# Fitting a nanobody to a bacterial SUI1 domain

The target is a bacterial SUI1 domain-containing protein. Its site combines a helical surface with neighboring loops, including a stretch near the N-terminus.

Target sequence: MAPGEDSKTVWSSESGDLRKQSQAPVNTRPLPPRQQTAYLHRDKSGRGGKVVTLVRNLVLTDEDLKSLAKTLKQACGSGGTVREDAIEIQGEQRERVAEVLRKLGYKVKIAGG

The binder is a 123-residue nanobody, which starts as: QVQLQESGGGLVQAGGSLRLSCTASGRTSGIIAMGWFRQAPGKEREFVATVLWYNGSTDYADSVKGRFTISRDNAKNTVYLQMNSLKPEDTAVYYCAAEDLFGGPRRGGPDYWGQGTQVTVSS

This is the structural model for those sequences.
């Protein structure tokens, strides 16, 4: 059984402060999870529109984005797609997506708060 | 349930090397990350290294970068921690840990832990 829960036992290093601006290079290489922050927001498209959860601001290759999207769709039990540099998950799934991304070591900001 | 079993700990002189192994068994199909934490006497448990299942990405605590390397064996649900250039301050119990896709929302820690293996680095 794991020892008690503690913020210092999370997968990422302690250097991940959400107030920090990203210092990572743009567009050259994928970044490790602790060096990037996923931005999650709700989007309601079109008349009578469907709600989607968008995951933005990740610095990953196209292949990695598609693989991560598969993991997130599985976690949410819903459909989704990758468009250019964002992952879309059907429905209001921001909390579940945040939970999974944090388990993978990513920092997460839920936008629109 | 997932069970994690570490091996490879022991006593080594400063400057030496050890390789830790951790094998996951049980319901392993939901594993999305595995890694290592350590706890030195009188200190809190701290992150050491992790590897993600979906893309193989690795991450390390600053204190071990360049000296430790985490890797995985896709066929065996096993991760390794190669520890080189060991220092007395690396002395700790090293714990394997895993995150599971369906392990539920938990704050502050991985879903599964091993029992730990002692690493002692003498000067």
């Amino acid at each position: 059984m794991a020892p008690g829960e503690d913020s210092k036992t999370v997968w990422s290093s302690e250097s991940g402060d959400l107030r920090k601006q990203s210092q990572a290079p743009v567009n050259t290489r994928p970044l490790p999870p602790r060096q990037q922050t996923a931005y999650l927001h709700r989007d309601k498209s079109g008349r009578g529109g469907k709600v989607v959860t968008l995951v933005r601001n990740l610095v990953l290759t196209d292949e990695d984005l598609k693989s991560l999207a598969k993991t997130l769709k599985q976690a949410c039990g819903s459909g989704g797609t990758v468009r250019e540099d964002a992952i879309e998950i059907q429905g209001e799934q921001r909390e579940r997506v945040a939970e999974v991304l944090r388990k993978l070591g990513y920092k997460v900001k839920i936008a629109g708060g | 349930q997932v069970q994690l079993q570490e091996s490879g700990g022991g006593l080594v002189q400063a400057g030496g090397s050890l390789r830790l192994s951790c094998t996951a068994s049980g319901r392993t199909s939901g594993i999305i990350a595995m890694g290592w934490f350590r706890q030195a006497p009188g200190k809190e448990r701290e992150f050491v290294a992790t590897v993600l299942w979906y893309n193989g990405s690795t991450d390390y605590a600053d204190s071990v970068k360049g000296r430790f390397t985490i890797s995985r064996d896709n066929a065996k649900n096993t991760v390794y921690l190669q520890m080189n250039s060991l220092k007395p301050e690396d002395t700790a119990v090293y714990y394997c840990a895993a995150e599971d896709l369906f392990g539920g929302p938990r704050r502050g820690g991985p879903d599964y832990w091993g029992q730990g293996t002692q690493v002692t680095v003498s000067s």

Numbering runs sequentially along each chain, without an antibody scheme. Every structure and effect on binding here comes from computation, not experiment. Each variant is built on, and compared with, the best design so far, called the template.

## Around the target's Trp11 and Leu104

Is D100N with P110Y likely to hurt the interaction? Yes, predicted binding falls sharply. The binder's Asp100 makes a backbone hydrogen bond with target Lys103, and its Pro110 rests against target Trp11. The variant cannot be placed reliably, and neither swap can be blamed alone.

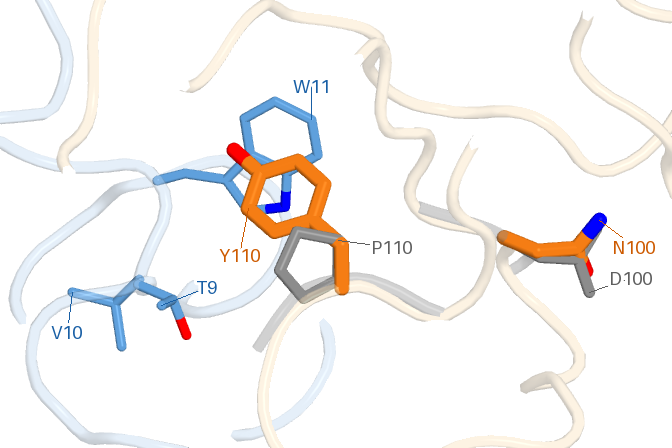
D100N and P110Y overlaid on the template's pose near target Thr9, Val10 and Trp11, with old side chains gray, new ones orange and target residues blue. Dashes in these pictures mark polar contacts in a single prediction; the text goes by what most predictions agree on, which may be fewer bonds.

Would you expect T50I to help the binder engage? No, modelled engagement seems unaffected. Thr50 in CDR2 touches target Trp11, while isoleucine makes no lasting contact, so that touch appears dispensable.

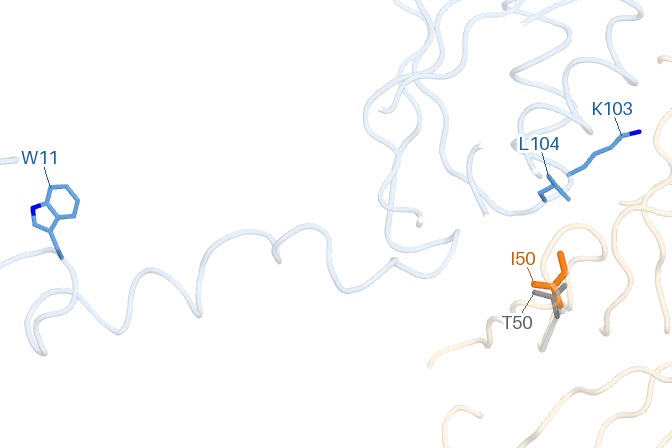
T50I beside target Trp11, Lys103 and Leu104.

Is L52F a gain, a loss or neutral for binding? A large predicted loss. Leu52 in CDR2 lies against target Leu104, and with phenylalanine no dependable arrangement emerges. The ring may be too bulky for this hydrophobic spot.

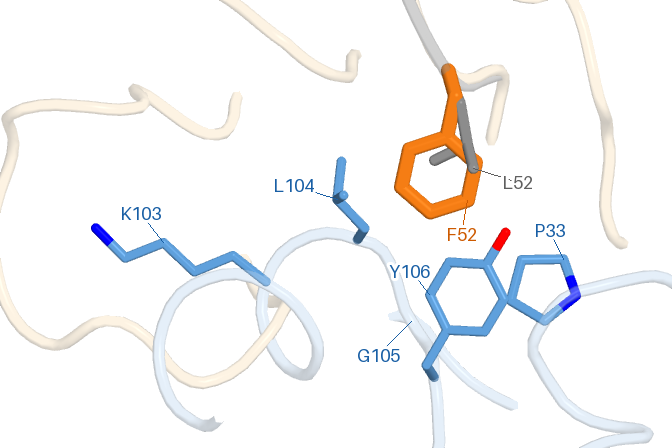
L52F overlaid on the template's pose near target Pro33, Leu104 and Tyr106.

## CDR3 and the target's helices

Would adopting R107P improve the template? Yes, it is a predicted improvement, and it carries forward. Arg107 in CDR3 only grazes target Glu5, and proline has no steady partner. The contacts don't explain the gain, though proline might stiffen the loop helpfully.

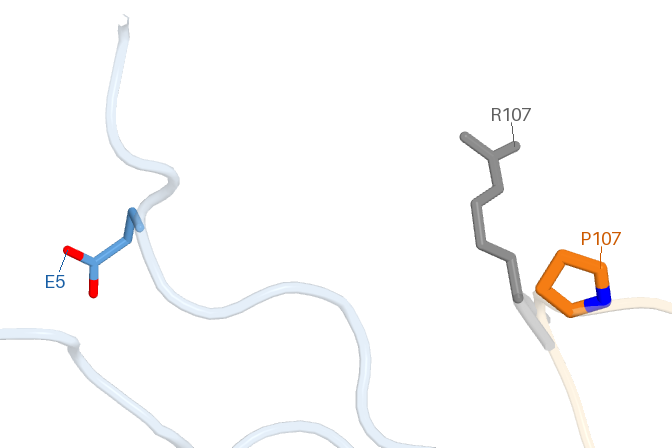
R107P near target Glu5.

How does predicted affinity respond to L101I? It falls. The binder's Leu101 nestles against target Gln74, Ala75 and Val100. Isoleucine keeps the backbone hydrogen bond to target Arg96 but trades Val100 for Thr71, suggesting that branching closer to the backbone fits less well between these helices.

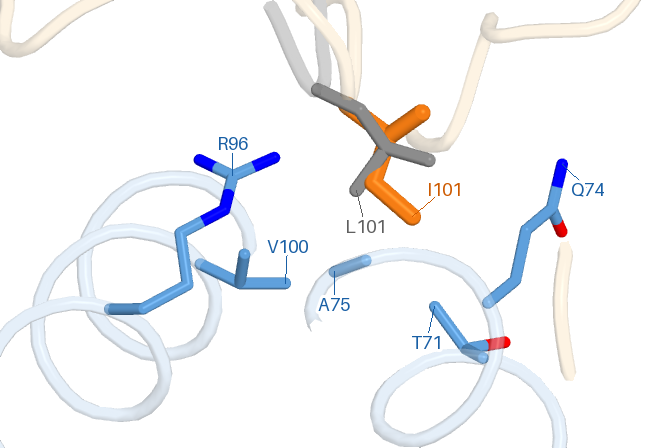
L101I among target Thr71, Gln74, Ala75, Arg96 and Val100.

Is Y54H with L101Q better, worse or a tie? Far worse in the prediction. Tyr54 in CDR2 lies across target Asp64, Ser67, Leu68 and Leu104 and hydrogen-bonds to target Tyr106. The variant has no trustworthy placement. Both swaps put more polar groups against largely greasy surfaces, so either could be responsible.

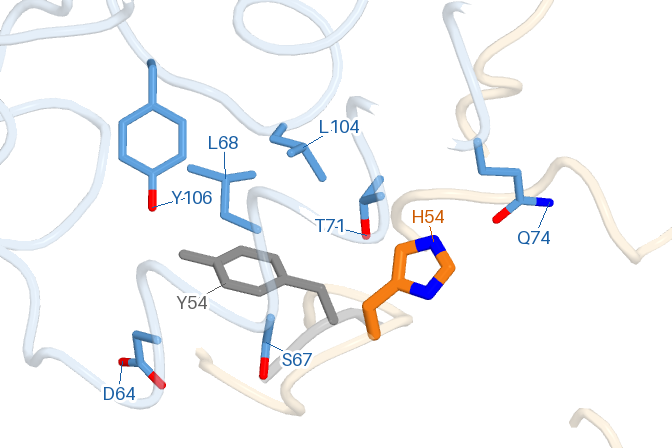
Y54H overlaid on the template's pose near target Asp64, Leu68, Leu104 and Tyr106.

## The base of CDR3

Is E99L likely to harm the interaction? Yes, the predicted damage is large. The binder's Glu99 touches target Trp11 and Lys103, whereas leucine only brushes Lys103. Binder Leu52 also moves from target Leu104 to Pro33, and binder Tyr54 leaves target Asp64. A new backbone hydrogen bond from binder Ser29 to target Gln74 apparently cannot compensate.

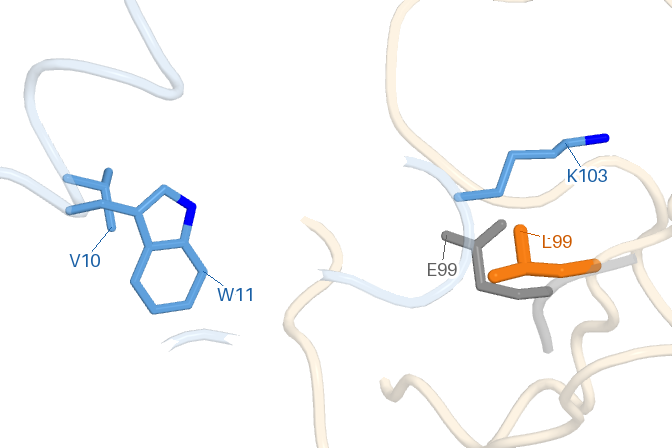
E99L beside target Val10, Trp11 and Lys103.

Should E99D help the binder engage? No, it is expected to hinder engagement severely. Aspartate keeps the charge but is one carbon shorter, and no convincing complex results. Reaching target Trp11 and Lys103 may require the extra length.

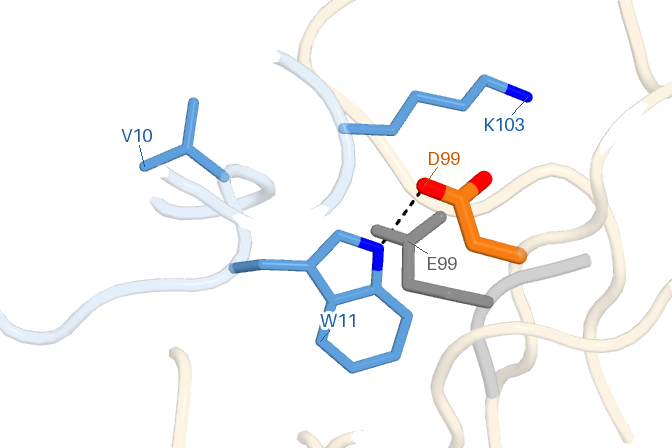
E99D beside target Val10, Trp11 and Lys103.

Does E99L with G109E count as a gain, a loss or neutral? A large computed loss. Binder Leu99 now touches target Trp11, while binder position 109 has no stable contact before or after. Backbone hydrogen bonds form with target Gln74 and Trp11, but binder Leu52 and Tyr54 again lose target Leu104 and Asp64, respectively, which may be the cost.

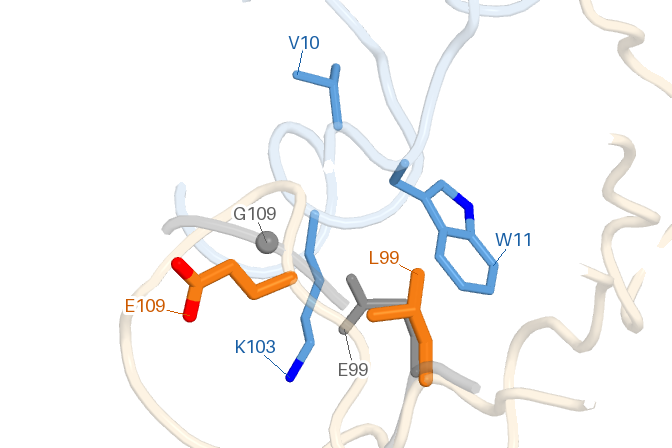
E99L and G109E near target Val10, Trp11 and Lys103.

Would E99K with D100Y improve on the template? No, it is a major predicted setback, with no reliable docking. One swap reverses a charge beside target Lys103, and the other adds bulk where the binder hydrogen-bonds to that lysine. Repulsion and crowding are both plausible.

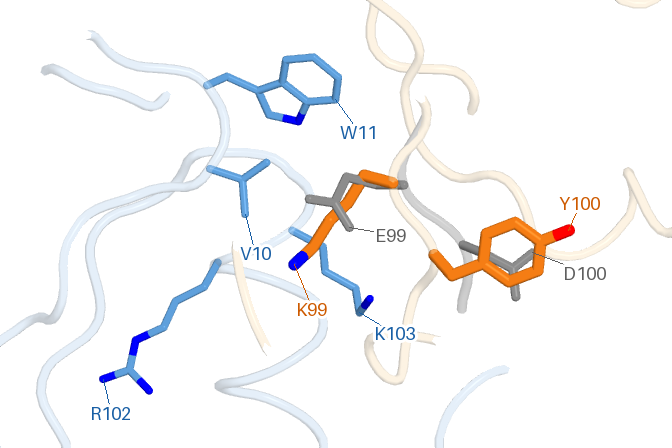
E99K and D100Y overlaid on the template's pose near target Trp11, Arg102 and Lys103.

## CDR1 and the target's Lys103

What happens to predicted affinity with G35F? It drops. The binder's Gly35 just reaches target Trp11, while phenylalanine skims target Lys103 and the binder shifts. The ring probably takes up room the tryptophan needs.

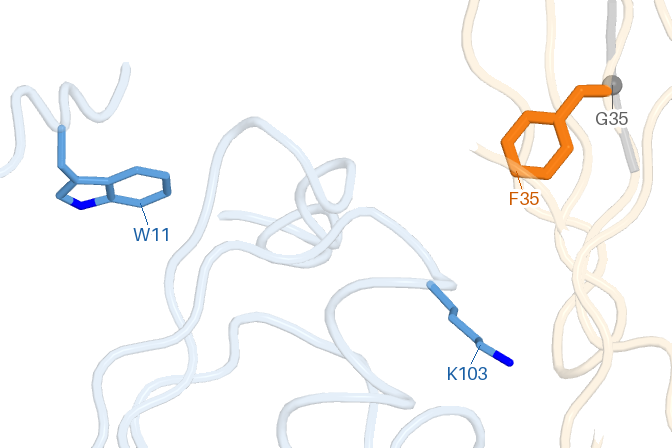
G35F near target Trp11 and Lys103.

Does I32Y come out better, worse or tied? Worse, as modelled. The binder's Ile32 sits against target Lys103 and Leu104. With tyrosine the binder docks differently, hydrogen-bonding to target Asp6 and touching target Lys109, which suggests the original spot cannot accommodate the ring.

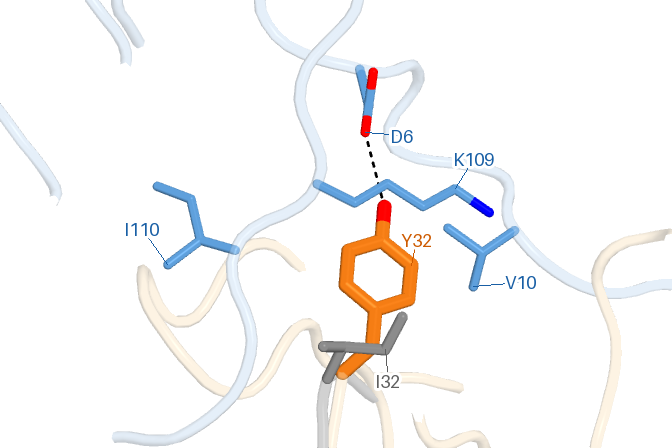
I32Y near target Asp6 and Lys109, with the template overlaid on the variant's pose.

## Where CDR2 and CDR3 meet the helices and loops

Is Y54F likely to hurt the interaction? No, it is predicted to help, and it joins the template. The binder's ring loses its hydrogen bond to target Tyr106, keeps its other neighbors and adds target Leu60. This leucine-lined patch seems to prefer a ring without a hydroxyl, which is costly to bury.

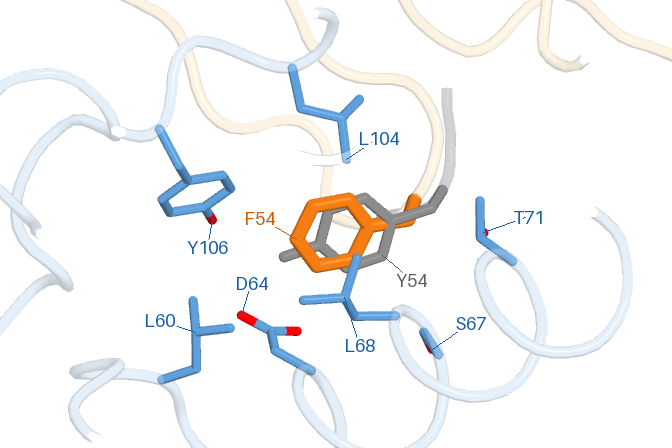
Y54F among target Leu60, Asp64, Ser67, Leu68, Leu104 and Tyr106.

Would you expect A97E to aid engagement? No, it hinders modelled engagement. Ala97 in CDR3 touches target Trp11, but glutamate finds no steady partner and the binder shifts. A longer, charged side chain probably suits this snug spot poorly.

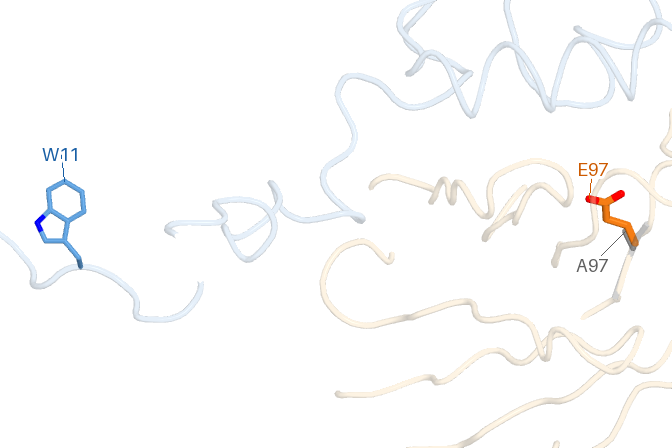
A97E beside target Trp11.

On the current template, is E99L a gain, a loss or neutral? Neutral for predicted binding. Leucine gives up glutamate's hydrogen bond to target Trp11 but still touches it and Lys103. Binder Ser29, Ala33 and Phe47 gain contacts with target Gln74, Trp11 and Ser13, respectively. Only Y54F separates this from the earlier E99L variant, so tolerance here appears to depend on CDR2. The template keeps glutamate.

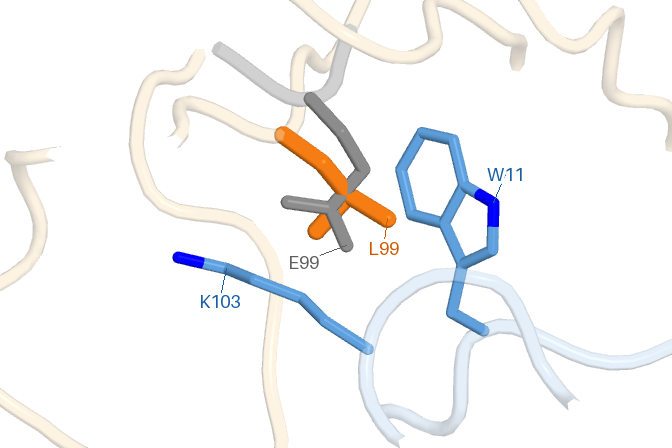
E99L beside target Trp11 and Lys103.

Would taking on D59Q improve the binder? No, the prediction is a severe setback. Asp59 in CDR2 forms a salt bridge with target Arg34, and the glutamine variant cannot be placed with confidence. The missing negative charge is a likely cause.

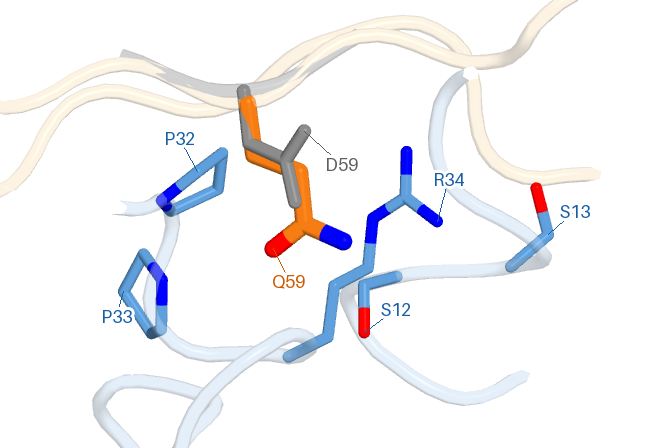
D59Q overlaid on the template's pose near target Ser13, Pro33 and Arg34.

How does G108D change predicted affinity? It holds steady, and the template stays. Although the binder shifts, neither residue at this CDR3 position keeps in contact with the target.

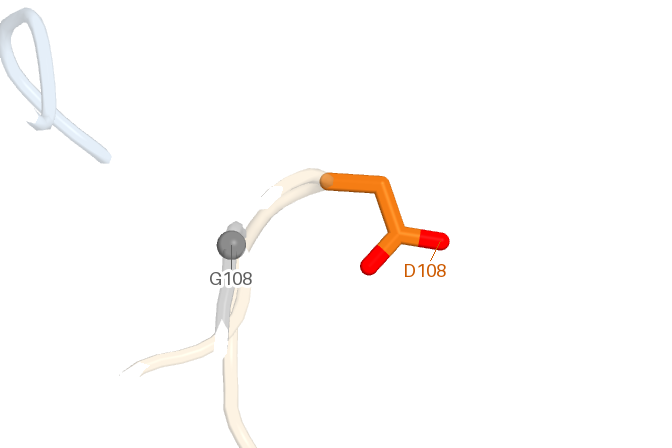
G108D with the template overlaid on the variant's pose and no target residue close enough to draw.

Is S57Y with E99L better, worse or a tie? Better by prediction, and both swaps are kept. Ser57 in CDR2 scarcely reaches target Pro33, whereas tyrosine lies against Pro32 and Pro33, a favorable pairing of aromatic and proline rings. Binder Leu99 touches target Trp11 but loses glutamate's hydrogen bond to it and the Lys103 contact.

The gains at binder Ser29, Ala33 and Phe47 recur, while binder Asn55 loses its hydrogen bond to target Asp64 and binder Asp59 sits less closely against target Arg34. Since E99L alone ties on this template, tyrosine probably supplies the benefit, at least alongside leucine.

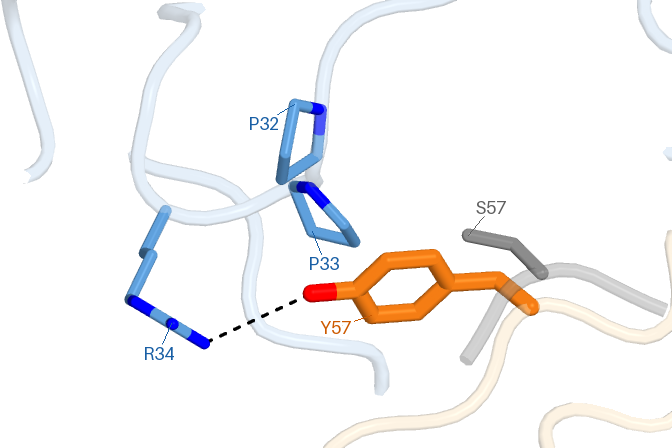
S57Y beside target Pro32, Pro33 and Arg34.

## The whole interface

The best design carries Y54F, S57Y, E99L and R107P. Its predicted binding is far better than the starting design's, and its interface is modelled with confidence.

Final sequence: QVQLQESGGGLVQAGGSLRLSCTASGRTSGIIAMGWFRQAPGKEREFVATVLWFNGYTDYADSVKGRFTISRDNAKNTVYLQMNSLKPEDTAVYYCAALDLFGGPRPGGPDYWGQGTQVTVSS

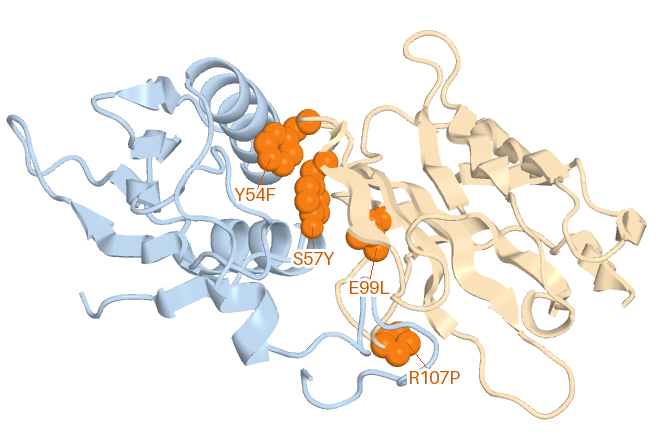
The final complex, with the target pale blue, the binder pale orange and side chains that differ from the start as orange spheres.

Against the target's helices, the predictions favor closely fitted hydrophobic side chains on the binder: Ile32, Leu52, Phe54 and Leu101. Along the target's Pro32 to Arg34 loop, they favor binder Tyr57 against the prolines and a negative charge at binder position 59. Proline at binder position 107 is favored too, despite lacking a steady contact.

Target Trp11 is cradled by the binder's framework Phe37 and Phe47 and its CDR3 Pro110, with small residues preferred at binder positions 35 and 97. Binder position 99 accepts glutamate, or leucine once Phe54 is present. The predictions argue against large rings at binder positions 32, 35 and 52, glutamate at 97, aspartate at 99, altered branching at 101, and giving up the salt bridge to target Arg34.